Interviewer: The target is a molybdopterin-binding protein from Coriobacteriia, possibly just one domain of it: MIPPVQGAAGQVLHLKGTAYDFGHRIAAIQFSLDEGEHWTTRPTEGTSDYQNVVWTLDFTPPRAGTYRMHVRSVNERGEASPQPALVEFDIR

The starting binder is a nanobody, numbered sequentially along its chain: EVKLVESGGGLVQPGGSLRLSCAASGSVDILVRTGWYRQTPGKQRDLVADIKRDGRITYGDSVKGRFTISRDNTKNTVYLQMNSLKPEDTAVYYCYGRDDGYVLYWGQGTQVTVSS

Predicted complex (target, then binder):
Amino acid sequence: MIPPVQGAAGQVLHLKGTAYDFGHRIAAIQFSLDEGEHWTTRPTEGTSDYQNVVWTLDFTPPRAGTYRMHVRSVNERGEASPQPALVEFDIR
Amino acid sequence: EVKLVESGGGLVQPGGSLRLSCAASGSVDILVRTGWYRQTPGKQRDLVADIKRDGRITYGDSVKGRFTISRDNTKNTVYLQMNSLKPEDTAVYYCYGRDDGYVLYWGQGTQVTVSS
Repeated sequence: MIPPVQGAAGQVLHLKGTAYDFGHRIAAIQFSLDEGEHWTTRPTEGTSDYQNVVWTLDFTPPRAGTYRMHVRSVNERGEASPQPALVEFDIR
Repeated sequence: EVKLVESGGGLVQPGGSLRLSCAASGSVDILVRTGWYRQTPGKQRDLVADIKRDGRITYGDSVKGRFTISRDNTKNTVYLQMNSLKPEDTAVYYCYGRDDGYVLYWGQGTQVTVSS
């Protein structure tokens, strides 16, 4: 479990992580704030089949409260990672 | 601000039934999704069932056909009818809601124990 990210309403939060899919190139990172109902896609560039992809993501929570974000990778075949990472936010 | 309060948990024998209630109060009109998660020690919370503002329902695979979620908008209450209960259904059941700004609200949890 990644510890919850702390922040404040209106603060831009800069997230980073890594993704790897053995034998396949990572083509994009997807994230969802609504339990996987809708996914926002961020393409990855300059990647190879043999290396971790470092991804970045900015999130500006508009209100104080608790948020949950799911993050998953998508490979060149369009296959999403089966267990998205969970990032929790505690926002004042 | 939204407050969620669960009730209805308890001890029941295998094959038995329980009905959980989740009463929502406060700014309840902002909720776009309401439902139930459950958690066993050492595990993440797993979706049991939810109901969206438009009425669409989702069930977790392990409870399909046995559990039924319903909503009474006049009482701002969501119900979980749990039938044919099994020992693996033993968990703390949490009511949850998510608003249109992606903020989550959780209840305190209610213990359900299925044991002989």

How does it sit?

Designer: Every structure here is computed, and every binding outcome is a prediction from a modeled interface, not a measurement. The binder's Arg33 in CDR1 and Arg98 in CDR3 form salt bridges with target Glu35, while Lys52 and Arg56 in CDR2 pair with target Glu37. Further along CDR3, Asp99 pairs with target Arg63, and Tyr102, Val103 and Leu104 lie against the target's Leu33, Asp34 and the strand from Thr66 to Arg68. We compare each variant with the reference, the best design so far.

Interviewer: What does Gly101Val do in CDR3?

Designer: Predicted binding is reduced. The glycine only grazes target Arg63 and Tyr67, and with valine the model finds no reliable pose. A branched, nonpolar side chain may be a poor neighbor for that arginine.

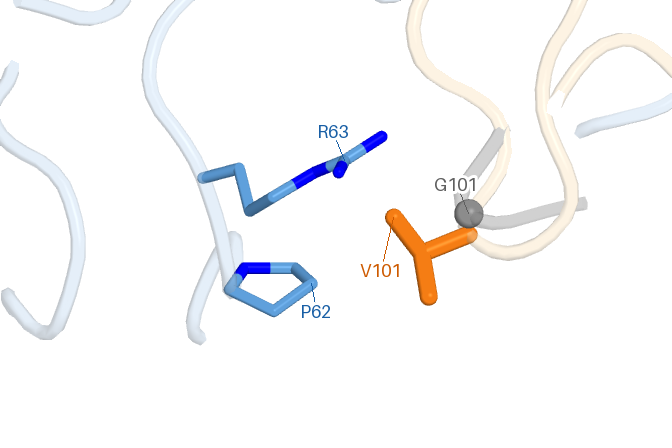
Gly101Val beside target Pro62 and Arg63, with the old side chain gray, the new one orange and target residues blue. Here and below, any dashes link polar atoms that lie close in one sampled model; the text goes by what most predictions agree on, which may be fewer bonds.

Interviewer: And Lys52Ser, in CDR2?

Designer: Predicted affinity falls. Serine is short and neutral, so the salt bridge to target Glu37 disappears. The binder's Arg33 also loses its bridge to target Glu35, and a new hydrogen bond there from binder Tyr37 apparently cannot compensate.

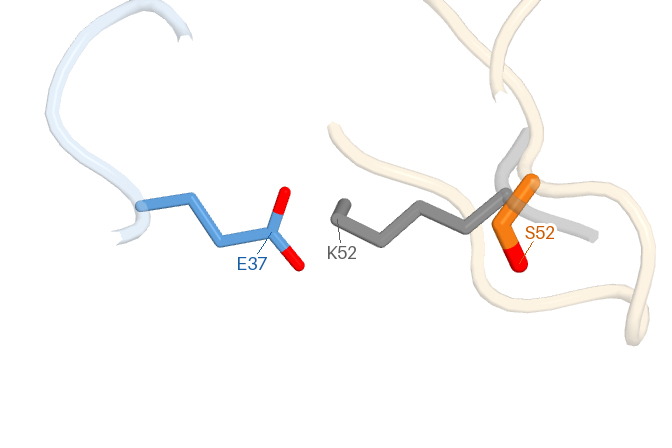
Lys52Ser with target Glu37.

Interviewer: What about Arg33Lys in CDR1?

Designer: It is predicted to stabilize the complex and becomes the reference. Lysine keeps the salt bridge to target Glu35, but gives up arginine's packing there and its hydrogen bond to the backbone of target Asp34. Those contacts alone don't explain the gain.

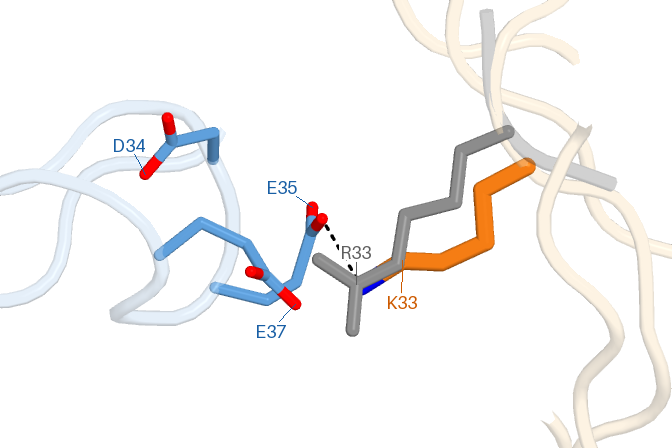
Arg33Lys with target Asp34, Glu35 and Glu37.

Interviewer: How does Arg98Lys + Tyr102Pro fare?

Designer: That variant is far less likely to bind, by the model, and has no dependable pose. In the reference, Arg98 rests on target Asp34 and pairs with Glu35, while Tyr102 covers target Leu33, Asp34 and Tyr67. Lysine keeps the charge without arginine's flat end, and proline removes the aromatic ring. Either could be responsible.

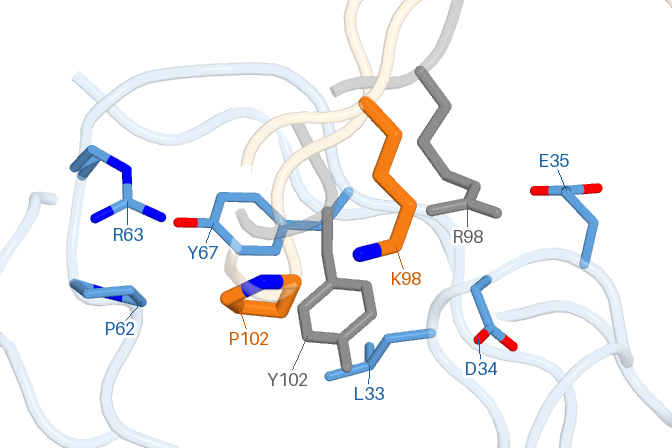
Arg98Lys + Tyr102Pro with target Leu33, Asp34, Glu35, Pro62, Arg63 and Tyr67.

Interviewer: What happens with Val103Pro?

Designer: Predicted affinity falls steeply. Valine sits against target Gly65 and Tyr67, whereas the proline variant has no convincing placement. Proline restricts the backbone, which may disturb the neighboring backbone hydrogen bond between binder Leu104 and target Thr66.

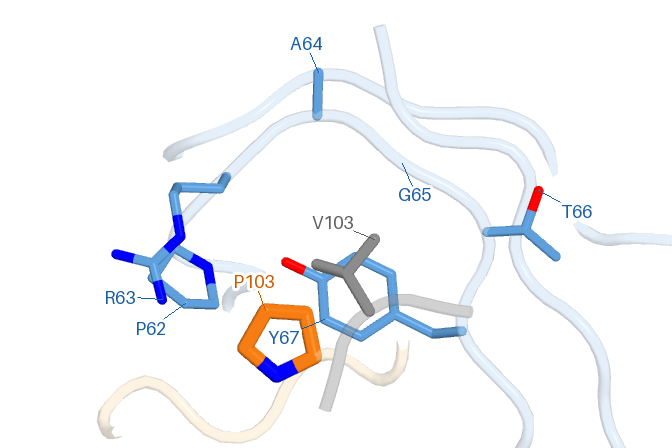
Val103Pro beside the target stretch from Pro62 to Tyr67.

Interviewer: And Arg98His + Leu104Tyr?

Designer: The pair is predicted to destabilize the complex severely, leaving the pose uncertain. Histidine is shorter than arginine and mostly neutral, so it would hardly sustain the bridge to target Glu35. Tyrosine adds bulk where leucine meets target Arg68. Their effects can't be separated.

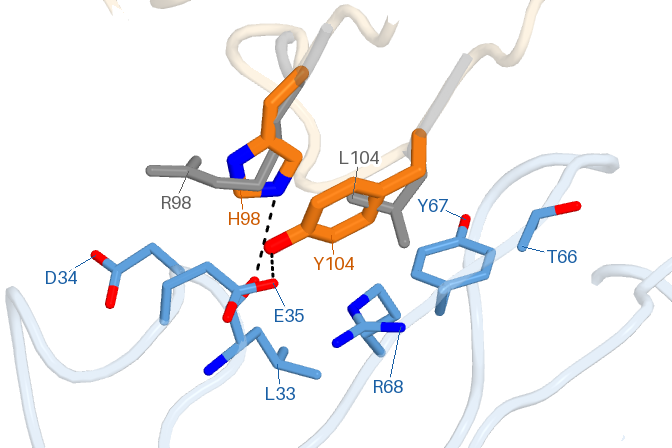
Arg98His + Leu104Tyr with target Leu33, Asp34, Glu35, Thr66, Tyr67 and Arg68.

Interviewer: What comes of Thr58Lys + Gly101Asp?

Designer: Predicted binding is improved, and both mutations join the reference. In CDR2, Thr58 has no lasting contact, and lysine only brushes target Glu35. Asp101 nestles against target Pro62 and Arg63, forming a salt bridge with the arginine, which binder Val103 now also touches. The aspartate looks the likelier contributor, though this variant doesn't isolate it.

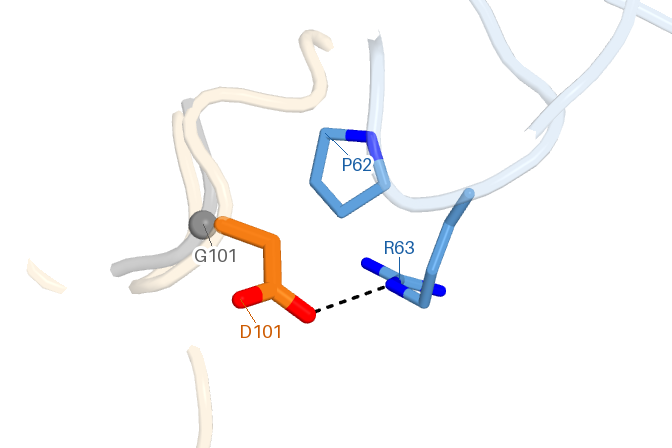
Gly101Asp with target Pro62 and Arg63.

Interviewer: How about Val103Gln?

Designer: Predicted binding is greatly reduced. Valine now fits against target Arg63 and Tyr67, and with the longer, polar glutamine no clear pose emerges. Taken with the proline result, this suggests a need for a compact hydrophobic side chain on an ordinary backbone.

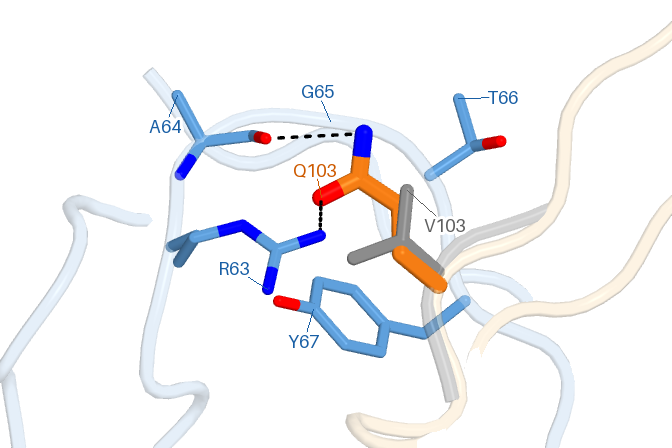
Val103Gln beside the target stretch from Arg63 to Tyr67.

Interviewer: What does Tyr105Phe do, at the end of CDR3?

Designer: Predicted binding is essentially unchanged, so tyrosine stays. Removing the hydroxyl costs a hydrogen bond to target Arg63, and phenylalanine makes no consistent contact. That bond seems to contribute little.

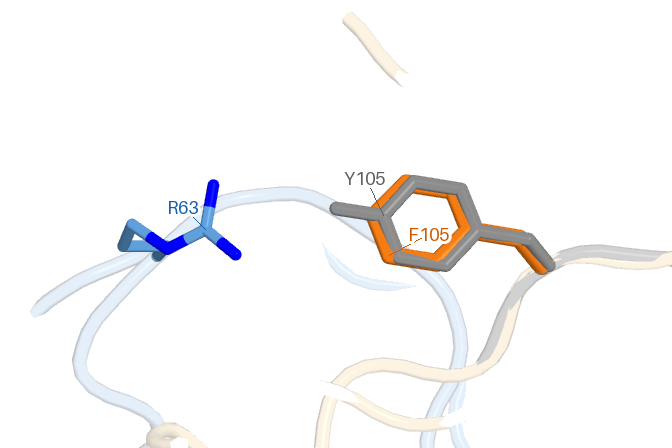
Tyr105Phe with target Arg63.

Interviewer: And Asp101Asn?

Designer: It is less likely to bind, by the model. Asparagine has nearly the same shape and still lies against target Pro62 and Arg63, but the salt bridge is gone, as is binder Val103's contact with that arginine. This points to the negative charge itself being useful.

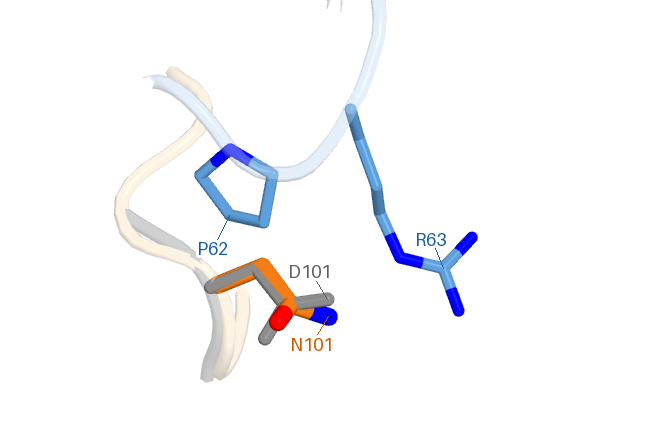
Asp101Asn with target Pro62 and Arg63.

Interviewer: What is the result of Leu104Thr?

Designer: Predicted affinity rises, making this the new reference. Threonine keeps leucine's backbone bonding to target Thr66 and its packing on Tyr67 and Arg68, while its hydroxyl adds hydrogen bonds to Thr66, both backbone and side chain. These plausibly secure CDR3 along the strand. The binder's Lys52 also settles against target Glu37, and its framework Trp106 against target Arg68.

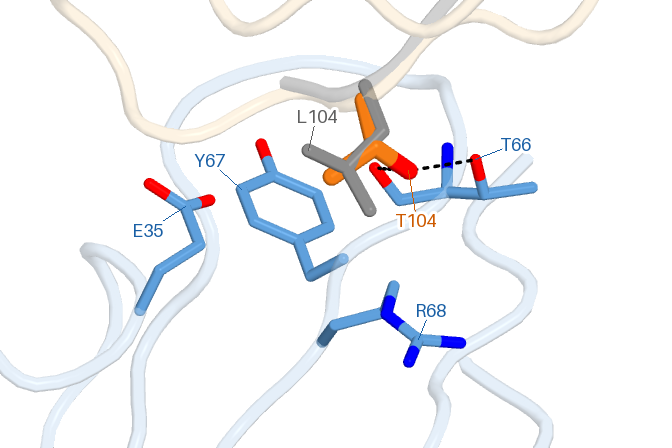
Leu104Thr with target Glu35, Thr66, Tyr67 and Arg68.

Interviewer: What about Tyr105Trp?

Designer: Predicted affinity holds about level, and the reference stands. Tryptophan trades the hydrogen bond to target Arg63 for a glancing contact. As with phenylalanine, the position seems tolerant of a different aromatic ring.

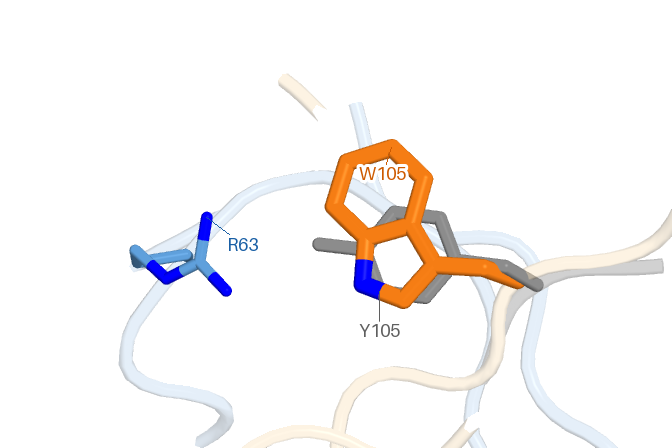
Tyr105Trp with target Arg63.

Interviewer: And Asp101Glu?

Designer: Predicted binding stays much the same, so aspartate is kept. The longer glutamate no longer rests on target Pro62, but it retains the packing and salt bridge with Arg63. Charge appears to matter more here than exact length.

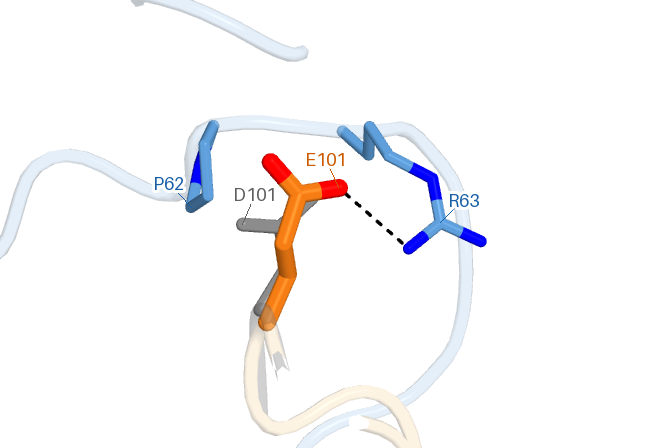
Asp101Glu with target Pro62 and Arg63.

Interviewer: How does Lys33Pro turn out?

Designer: It is predicted to destabilize the complex greatly. In this reference the lysine bridges to target Glu35 and Glu37, and proline engages neither. Binder Lys52 and Arg98 lose their salt bridges too, and binder Tyr96 loses its hydrogen bond to Glu35. Binder Tyr37 gains a hydrogen bond to target Arg68, but binder Asp54 ends up near the like-charged target Glu37. Lost charge and a stiffer backbone may both contribute.

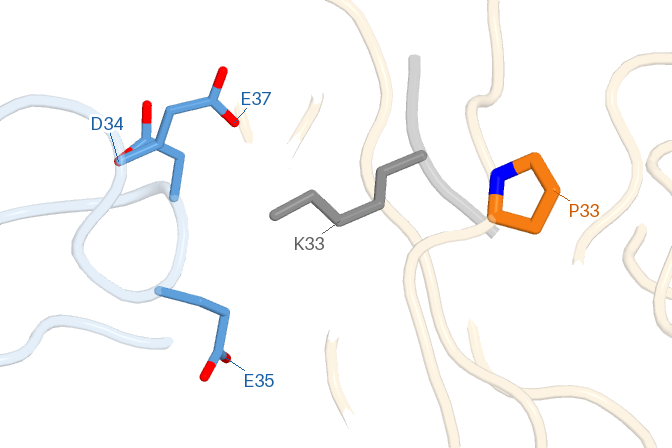
Lys33Pro with target Asp34, Glu35 and Glu37.

Interviewer: What of Tyr96Phe + Tyr102Arg?

Designer: Predicted affinity drops sharply, with no trustworthy pose. Phenylalanine lacks the hydroxyl that Tyr96 offers target Glu35, and arginine puts a flexible, charged chain where a ring lies on target Leu33, Asp34 and Tyr67. The loss can't be assigned to either alone.

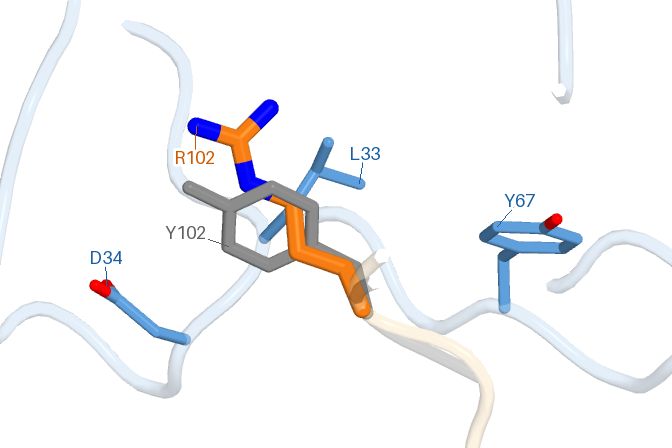
Tyr102Arg with target Leu33, Asp34 and Tyr67.

Interviewer: And Tyr102Val by itself?

Designer: By the model, it is much less likely to bind. Valine still touches target Leu33 and Tyr67 but no longer reaches Asp34, and binder Val103 loses contact with target Arg63. Being hydrophobic is apparently not enough, and the patch seems to need tyrosine's broad ring.

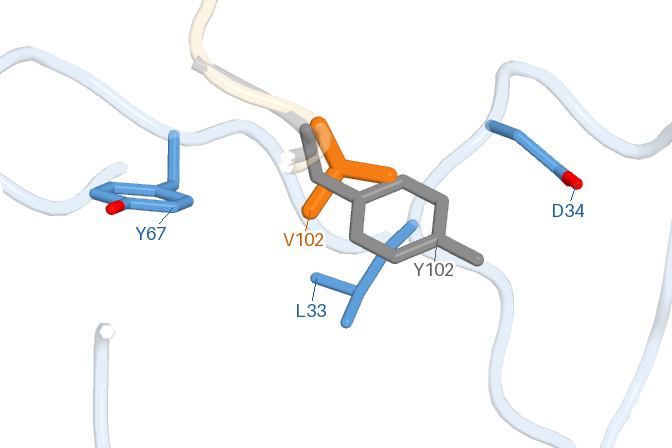
Tyr102Val with target Leu33, Asp34 and Tyr67.

Interviewer: What does Asp99Glu do?

Designer: Predicted binding is drastically reduced. Aspartate forms a salt bridge with target Arg63, and although glutamate keeps the charge, the model cannot settle on a pose. Unlike binder position 101, this one may have no room for extra length, or the aspartate may help shape CDR3.

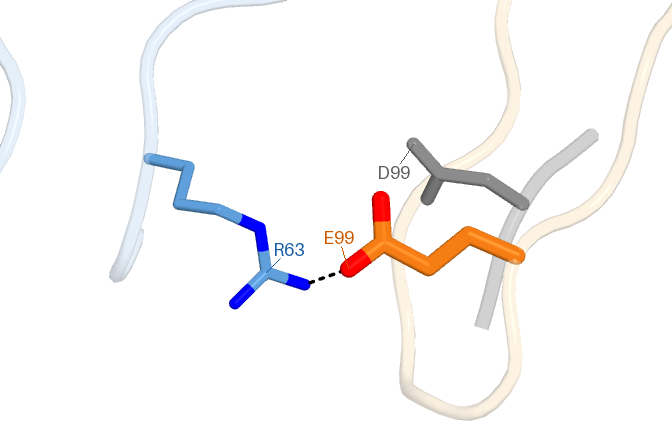
Asp99Glu with target Arg63.

Interviewer: And Ile30Trp + Lys52Phe?

Designer: Predicted affinity falls. In CDR1, isoleucine's faint contact with target Arg63 disappears with tryptophan. Phenylalanine still lies against target Glu37 but cannot form a salt bridge. Binder Arg56 and Lys58 pair with that glutamate instead, while Lys33 lets go of it. The result echoes Lys52Ser, though the tryptophan may share responsibility.

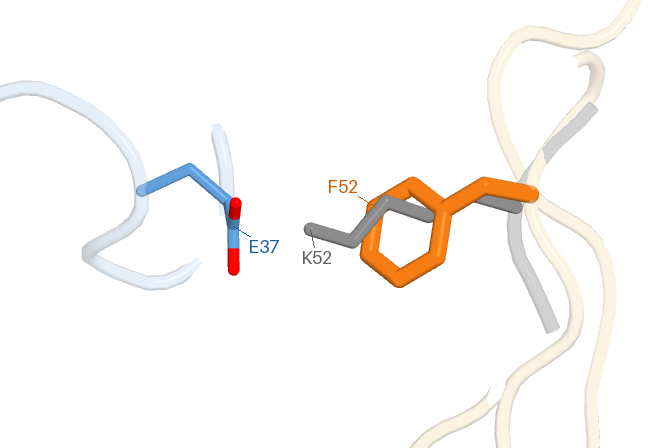
Lys52Phe with target Glu37.

Interviewer: Which design comes out best overall?

Designer: The one carrying Arg33Lys + Thr58Lys + Gly101Asp + Leu104Thr. Its predicted binding is far better than the starting design's, and its interface is modeled with confidence. Its sequence is: EVKLVESGGGLVQPGGSLRLSCAASGSVDILVKTGWYRQTPGKQRDLVADIKRDGRIKYGDSVKGRFTISRDNTKNTVYLQMNSLKPEDTAVYYCYGRDDDYVTYWGQGTQVTVSS

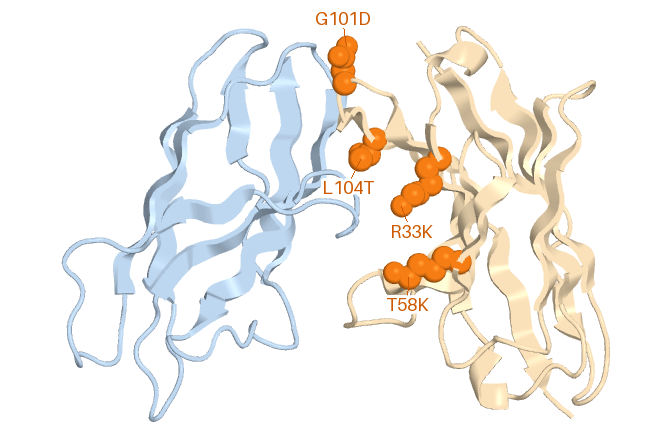
The whole final complex, with the target pale blue, the binder pale orange and side chains that differ from the start as orange spheres.

Interviewer: So what does this target want from a binder?

Designer: The predictions favor matched charges on either side of a closely fitted CDR3. The target's acidic Glu35 and Glu37 suit lysines at binder positions 33 and 52. Binder Arg98 and Tyr96 also engage Glu35, though they change only in paired mutations, so their individual importance is less certain. Target Arg63 suits acidic partners: aspartate specifically at binder position 99, and aspartate or glutamate at 101.

Around target Tyr67, the model prefers tyrosine's large ring at binder position 102, compact valine at 103, and threonine at 104 to hydrogen-bond with target Thr66. Binder position 105 accepts any of the aromatics tried. The predictions argue against removing the charges at binder positions 33, 52 and 101, lengthening Asp99, shrinking Tyr102, putting glutamine at 103, or introducing proline at 33 or 103.